An arginine at the end of a short helix stood at the center of this site, with both antibody chains gathered around it. It belonged to the target, a DUF2835 domain-containing protein from Verrucomicrobiota. Nothing here was measured; every structure and every effect was predicted.

The target had this sequence: MPDLILELHLTPDQMLGYYRGAVRTIVARATNGQTVQFPASVLQRHVTADGVHGRFRMEFDASHKFVRLEQLPG

The starting binder was this antibody Fv: VH: QVQLKQSGPGLVAPSQSLSITCTVSGFSLTSSAVSWVRQPPGKGLEWLGVIWRNGITNYNSALKSRLTISKDNSKSQVFLKMNSLQSEDTARYYCASENPTLYALEYWGQGTSVTVSA VL: DVLMTQSPLSLPVSLGDQASISCRSSQSLLLPDGHTLLEWYLQKPGQSPKLLIYKVSNRFSGVPNRFSGSGSGTDFTLKISRVEAEDLGVYYCFQNLHPPFTFGGGTKLEIK

I numbered each chain sequentially, without an antibody scheme. HC and LC mark the binder's heavy and light chains, and unmarked residues are the target's.

That arginine, Arg20, formed a salt bridge with HC Glu98, hydrogen-bonded to LC Asn96, and lay against HC Trp52, LC Leu37, LC Pro99 and LC Phe101. CDR-L1 covered a nonpolar patch around Pro12, Leu16 and Tyr19, while CDR-H2 followed the loop from Gly21 to Arg24. Each variant was built on, and compared with, the best design so far, called the reference.

The first change was LC D33M, in CDR-L1, where the aspartate had rested against Pro12 and Ala49. Predicted affinity rose, and this variant became the reference. Methionine kept those neighbors and also reached Met15, Tyr19 and Val47, while LC Pro32 met Thr48. A flexible, nonpolar side chain probably suited this greasy patch better than a charge, which is costly to remove from water.

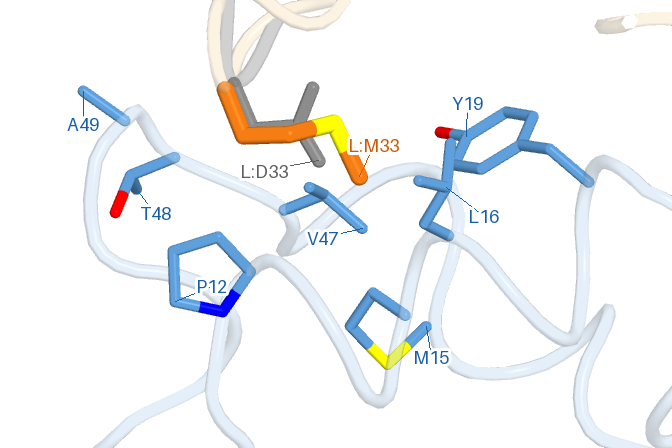
LC D33M is shown with the old side chain in gray, the new one in orange, and target residues including Pro12, Met15, Tyr19 and Val47 in blue. These views use one predicted model apiece and draw its polar contacts as dashes; the description keeps to bonds found in a majority of the models.

Next came HC N58Q in CDR-H2, with LC N96Q and LC F101W in CDR-L3. HC Asn58 had touched Gly21, and both light-chain residues had held Arg20. The variant ranked worse and was dropped. HC Gln58 hydrogen-bonded to the Gly21 backbone and the Arg20 contacts persisted, so the contacts did not explain the decline.

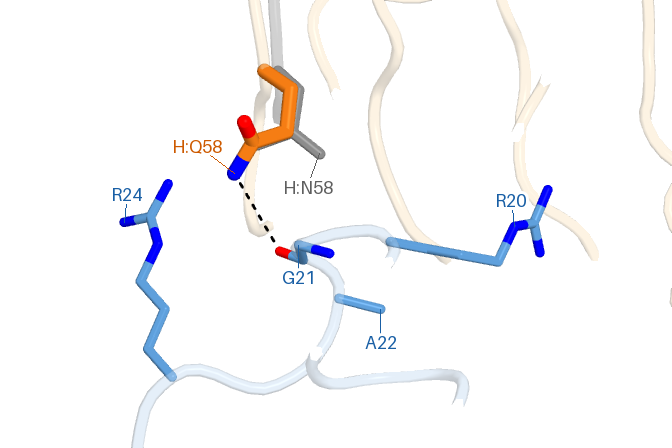
HC N58Q appears beside Arg20, Gly21, Ala22 and Arg24.

Another variant combined LC H35Y, LC L97T and LC H98V. In CDR-L1, LC His35 had lain against Pro12 and Leu16. In CDR-L3, LC Leu97 had only grazed Leu16, Tyr19 and Arg20, and LC His98 had brushed Tyr19. The combination was predicted to bind better, and all three changes entered the reference. LC Tyr35 preserved the packing and added a hydrogen bond to Asp13, the CDR-L3 pair remained marginal, and LC Pro32 traded Thr48 for Tyr19. Tyrosine's longer reach offered a plausible reason, though its share was not isolated.

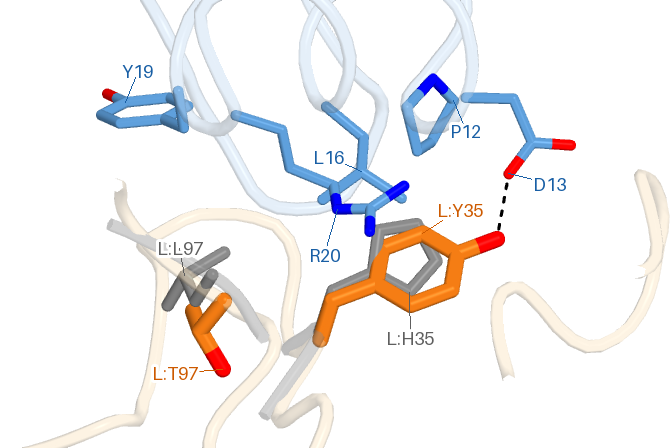
LC H35Y and LC L97T are drawn with Pro12, Asp13, Leu16, Tyr19 and Arg20.

HC E98D and LC L37Q then altered the CDR-H3 glutamate paired with Arg20 and the CDR-L1 leucine touching Leu16 and Arg20. Predicted affinity fell, so the reference stood. The shorter acid kept the salt bridge, but the glutamine hardly reached the target. HC Trp52 gained a hydrogen bond to the Gly21 backbone, and HC Tyr103 met Arg20 while losing its bond to Asp13. Reduced nonpolar packing may have contributed.

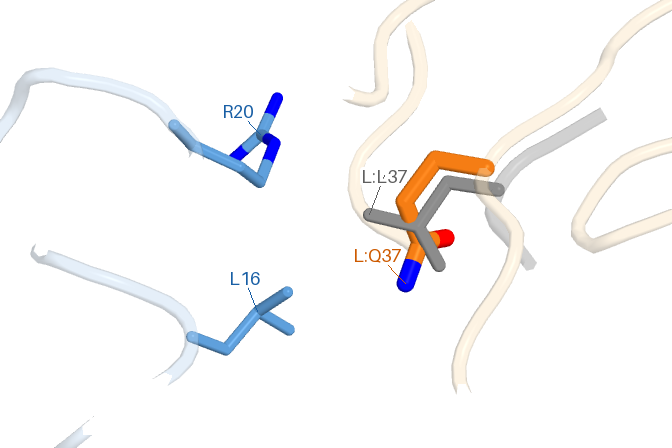
LC L37Q is seen with Leu16 and Arg20.

LC L31R, on its own, replaced a CDR-L1 leucine that leaned on Tyr19. This was predicted to be very damaging and was discarded. Arginine still touched Tyr19, while LC Met33 shifted from Ala49 to Leu16. Those small differences explained little, although a long, charged side chain may have fitted this nonpolar spot less well than leucine.

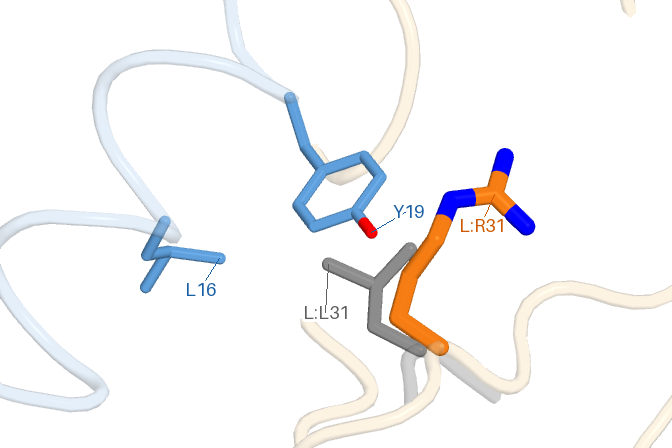
LC L31R is shown alongside Leu16 and Tyr19.

Next door, LC P32Y replaced a proline lying against Tyr19 and Val47. The variant ranked far below the reference. Tyrosine kept Val47 and both packed against and hydrogen-bonded to Gln44, but it left Tyr19. HC Asn58 also lost Gly21, and LC Met33 lost Ala49. Proline restricts the backbone, and it may have held a loop shape worth more than the new bond.

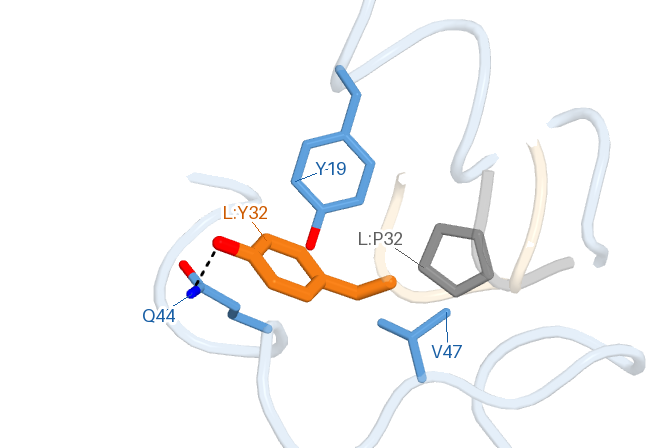
LC P32Y appears with Tyr19, Gln44 and Val47.

LC M33V shortened the methionine, which in this reference touched Pro12, Met15, Tyr19 and Ala49. The change was predicted to be tolerated, ranking about level, and methionine stayed. Valine reached only Pro12 and Tyr19, and LC Pro32 lost Val47. Apparently a modest nonpolar group sufficed here, even without methionine's reach.

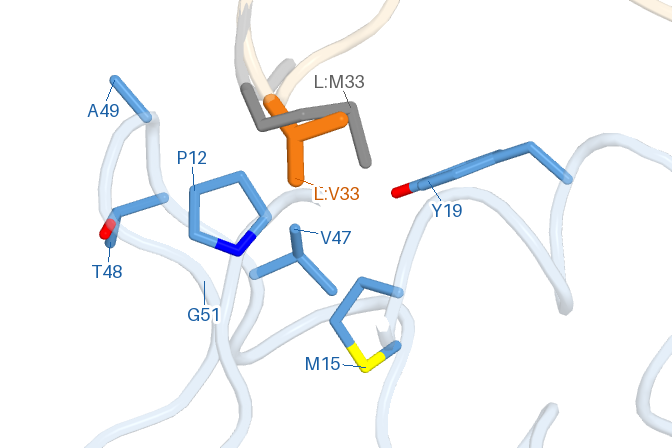
LC M33V is drawn among residues including Pro12, Met15, Tyr19, Val47 and Ala49.

HC I56W and LC L31F placed aromatic rings where a CDR-H2 isoleucine had touched Arg24 and the leucine had touched Tyr19. By the model, this variant was far less likely to bind, and it was set aside. Both rings retained those partners, LC Met33 gained Val47, and HC Asn58 lost Gly21. Added bulk may have disturbed the fit, but neither change could be blamed alone.

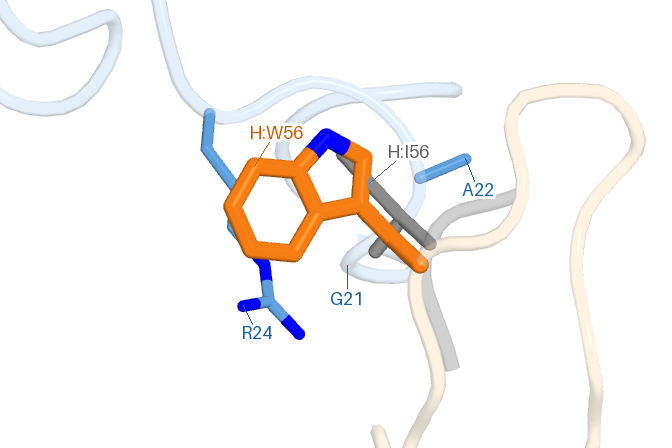
HC I56W is shown with Gly21, Ala22 and Arg24.

HC I56Y changed the same neighbor of Arg24, this time with HC Y103D in CDR-H3, where tyrosine had hydrogen-bonded to Asp13 and covered Leu16. Predicted affinity fell sharply, and neither change was kept. HC Tyr56 still met Arg24, while HC Asp103 gave up the old partners for a salt bridge with Arg20. HC Asn58 lost Gly21, and LC Met33 lost Ala49. With HC Glu98 already paired to Arg20, another acid perhaps offered little in return.

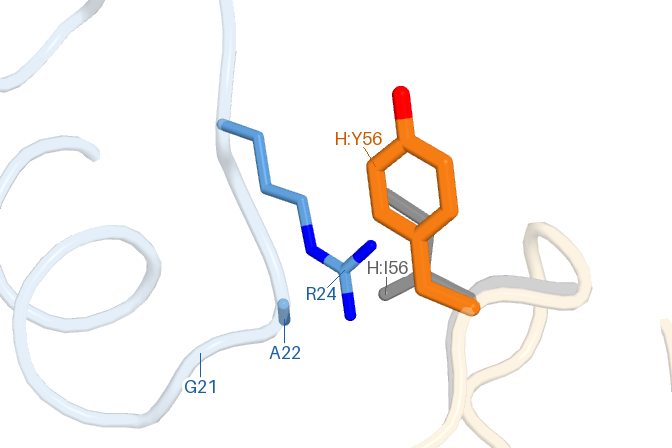
HC I56Y is seen beside Gly21, Ala22 and Arg24.

Then came HC I56T, LC L31F and LC M33Y together. The isoleucine had contacted Arg24, the leucine Tyr19, and the methionine Pro12, Met15, Tyr19 and Ala49. This variant was predicted to bind far worse than the reference. Threonine merely skimmed Gly21 and Ala22, phenylalanine stayed on Tyr19, and HC Asn58 lost Gly21. The tyrosine lay against Val47, Thr48 and Ala49, away from the helix, which may have been part of the cost.

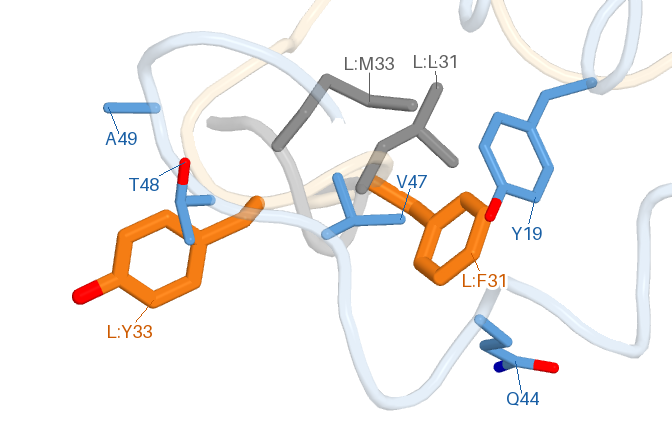
LC M33Y and LC L31F appear with Tyr19, Gln44, Val47, Thr48 and Ala49, with the old binder laid onto the new pose.

LC M33Y was also tried alone, replacing the same methionine between the helix and Ala49. It ranked far worse, leaving the reference in place. Again the ring settled on Val47, Thr48 and Ala49, while LC Tyr35 lost its bond to Asp13 and LC Leu37 lost Leu16. Tyrosine was probably too bulky for the space that methionine and valine could use.

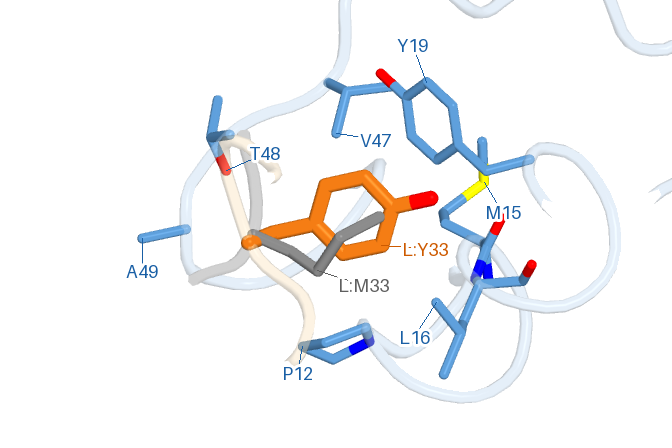
LC M33Y is drawn with residues including Pro12, Met15, Tyr19, Val47, Thr48 and Ala49.

HC N58F and LC P32R replaced the asparagine on Gly21 and the proline on Tyr19 and Val47. The pair was predicted to be severely damaging and was dropped. The binder could not be placed reliably, so there were no new contacts to read. Losing proline's stiffness was one possible cause.

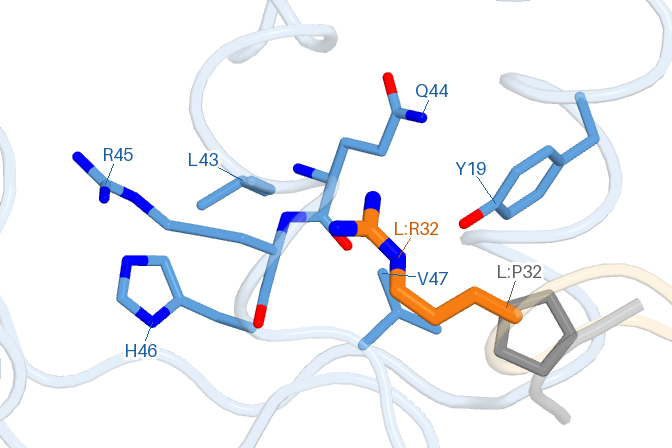
LC P32R is shown near Tyr19 and Leu43 through Val47, with the variant laid onto the earlier design's pose.

HC Y103F, LC P32S and LC Y35D changed that proline and both tyrosines that bonded to Asp13 and covered Leu16. Predicted affinity fell steeply, and the reference held. No trustworthy pose emerged. An aspartate near Asp13 might have been repelled, but that remained a guess.

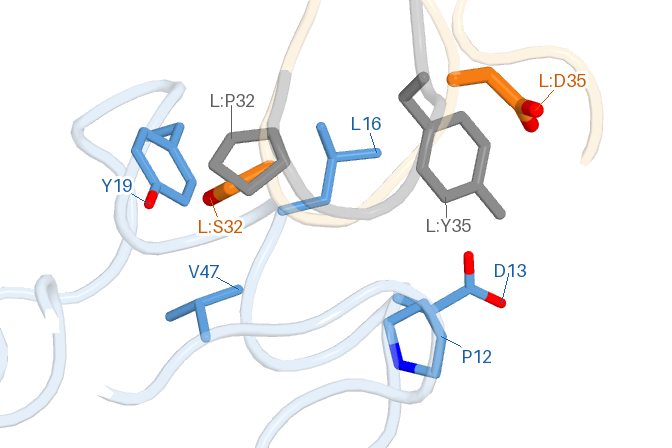
LC P32S and LC Y35D appear with Pro12, Asp13, Leu16, Tyr19 and Val47, with the variant laid onto the earlier design's pose.

HC I56Q, LC L37Q and LC T97E replaced the isoleucine on Arg24, the leucine on Leu16 and Arg20, and a threonine at the fringe of Tyr19 and Arg20. The model judged this variant much less likely to bind, and it was discarded. Its placement was too uncertain to explain why, although LC L37Q had now appeared in two unfavorable combinations.

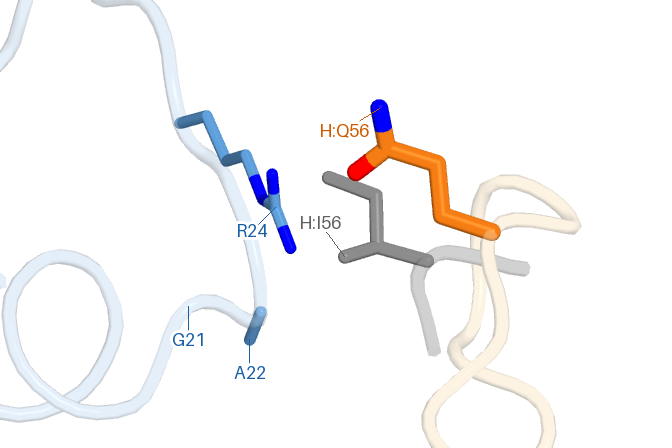
HC I56Q is drawn with Gly21, Ala22 and Arg24.

HC Y103G removed the side chain touching Asp13 and Leu16, while LC V98Y and LC P99L replaced CDR-L3 residues that had grazed Tyr19 and rested on Arg20, respectively. The variant ranked far worse and was not kept. Glycine made no lasting contact. LC Tyr98 now touched Asp13, and LC Leu99 met Pro12 and Leu16, its backbone hydrogen-bonding to Asp13. LC Asn96 lost its side-chain bond to Arg20. These new partners suggested that CDR-L3 had slipped along the helix, away from the arginine.

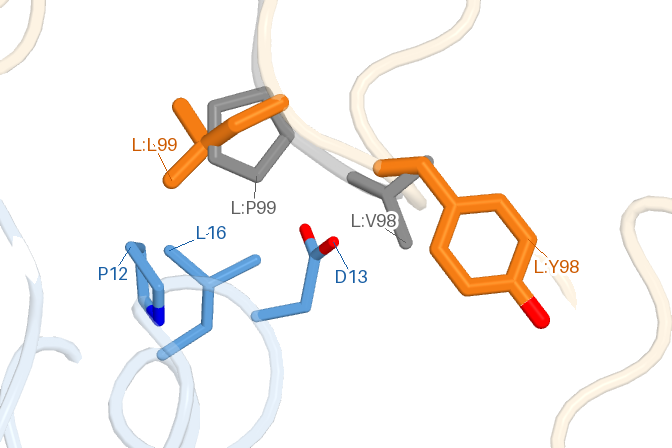
LC P99L and LC V98Y are shown with Pro12, Asp13 and Leu16, with the old binder laid onto the new pose.

HC Y103L and LC P99V again changed the tyrosine on Asp13 and Leu16 and the proline on Arg20. Together they were predicted to be advantageous, and both were carried forward. Leucine only brushed Leu16 and Arg20, whereas valine packed against Arg20 and Gly21 and formed a backbone-to-backbone hydrogen bond with Tyr19. HC Asn58 gained a bond to the Gly21 backbone, LC Met33 exchanged Ala49 for Leu16 and Val47, and LC Asn96 lost its side-chain bond to Arg20. Valine has the backbone NH that proline lacks, which may have helped. But leucine at LC 99 had offered one too, so side-chain shape or the accompanying changes probably mattered as well.

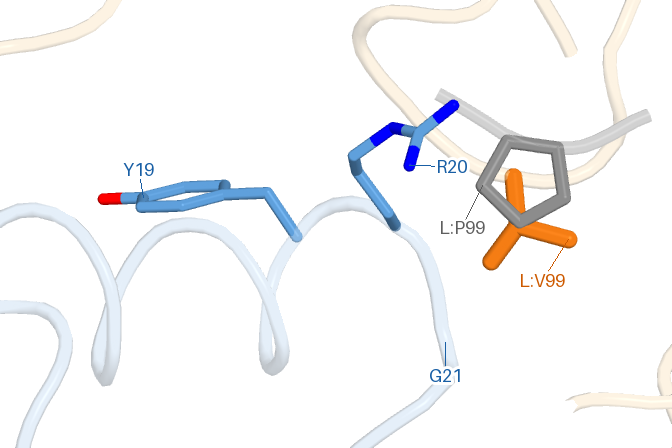
LC P99V is seen with Tyr19, Arg20 and Gly21.

That variant was the best overall, ranking far better than the start, with a confidently predicted interface. It carried HC Y103L and the LC changes D33M, H35Y, L97T, H98V and P99V.

Its sequence was: VH: QVQLKQSGPGLVAPSQSLSITCTVSGFSLTSSAVSWVRQPPGKGLEWLGVIWRNGITNYNSALKSRLTISKDNSKSQVFLKMNSLQSEDTARYYCASENPTLLALEYWGQGTSVTVSA VL: DVLMTQSPLSLPVSLGDQASISCRSSQSLLLPMGYTLLEWYLQKPGQSPKLLIYKVSNRFSGVPNRFSGSGSGTDFTLKISRVEAEDLGVYYCFQNTVVPFTFGGGTKLEIK

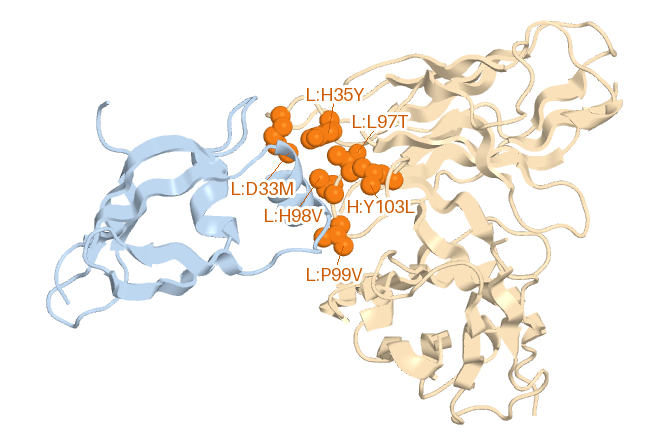
The whole final complex is shown with the target in pale blue, the binder in pale orange, and side chains that differ from the start as orange spheres.

So what did the predictions favor? Around Arg20, the best designs kept an acid at HC 98, aromatic rings at HC 52 and LC 101, leucine at LC 37, and a backbone hydrogen bond from LC 96. Along the target's adjoining loop they kept asparagines at HC 54 and HC 58 and isoleucine at HC 56. On the nonpolar patch, the model preferred leucine at LC 31, proline at LC 32, and a nonaromatic, hydrophobic side chain such as methionine or valine at LC 33. It also favored tyrosine at LC 35, within reach of Asp13, and valine at LC 99 paired with leucine at HC 103, though that evidence came only from combined changes.

Combinations that altered HC 56, HC 58 or LC 37 all ranked lower, without any one change being singled out. The clearest things to avoid, by these predictions, were arginine at LC 31 and tyrosine at LC 32 or LC 33. Around Tyr19, the model favored nonpolar side chains of modest size over charges or large rings.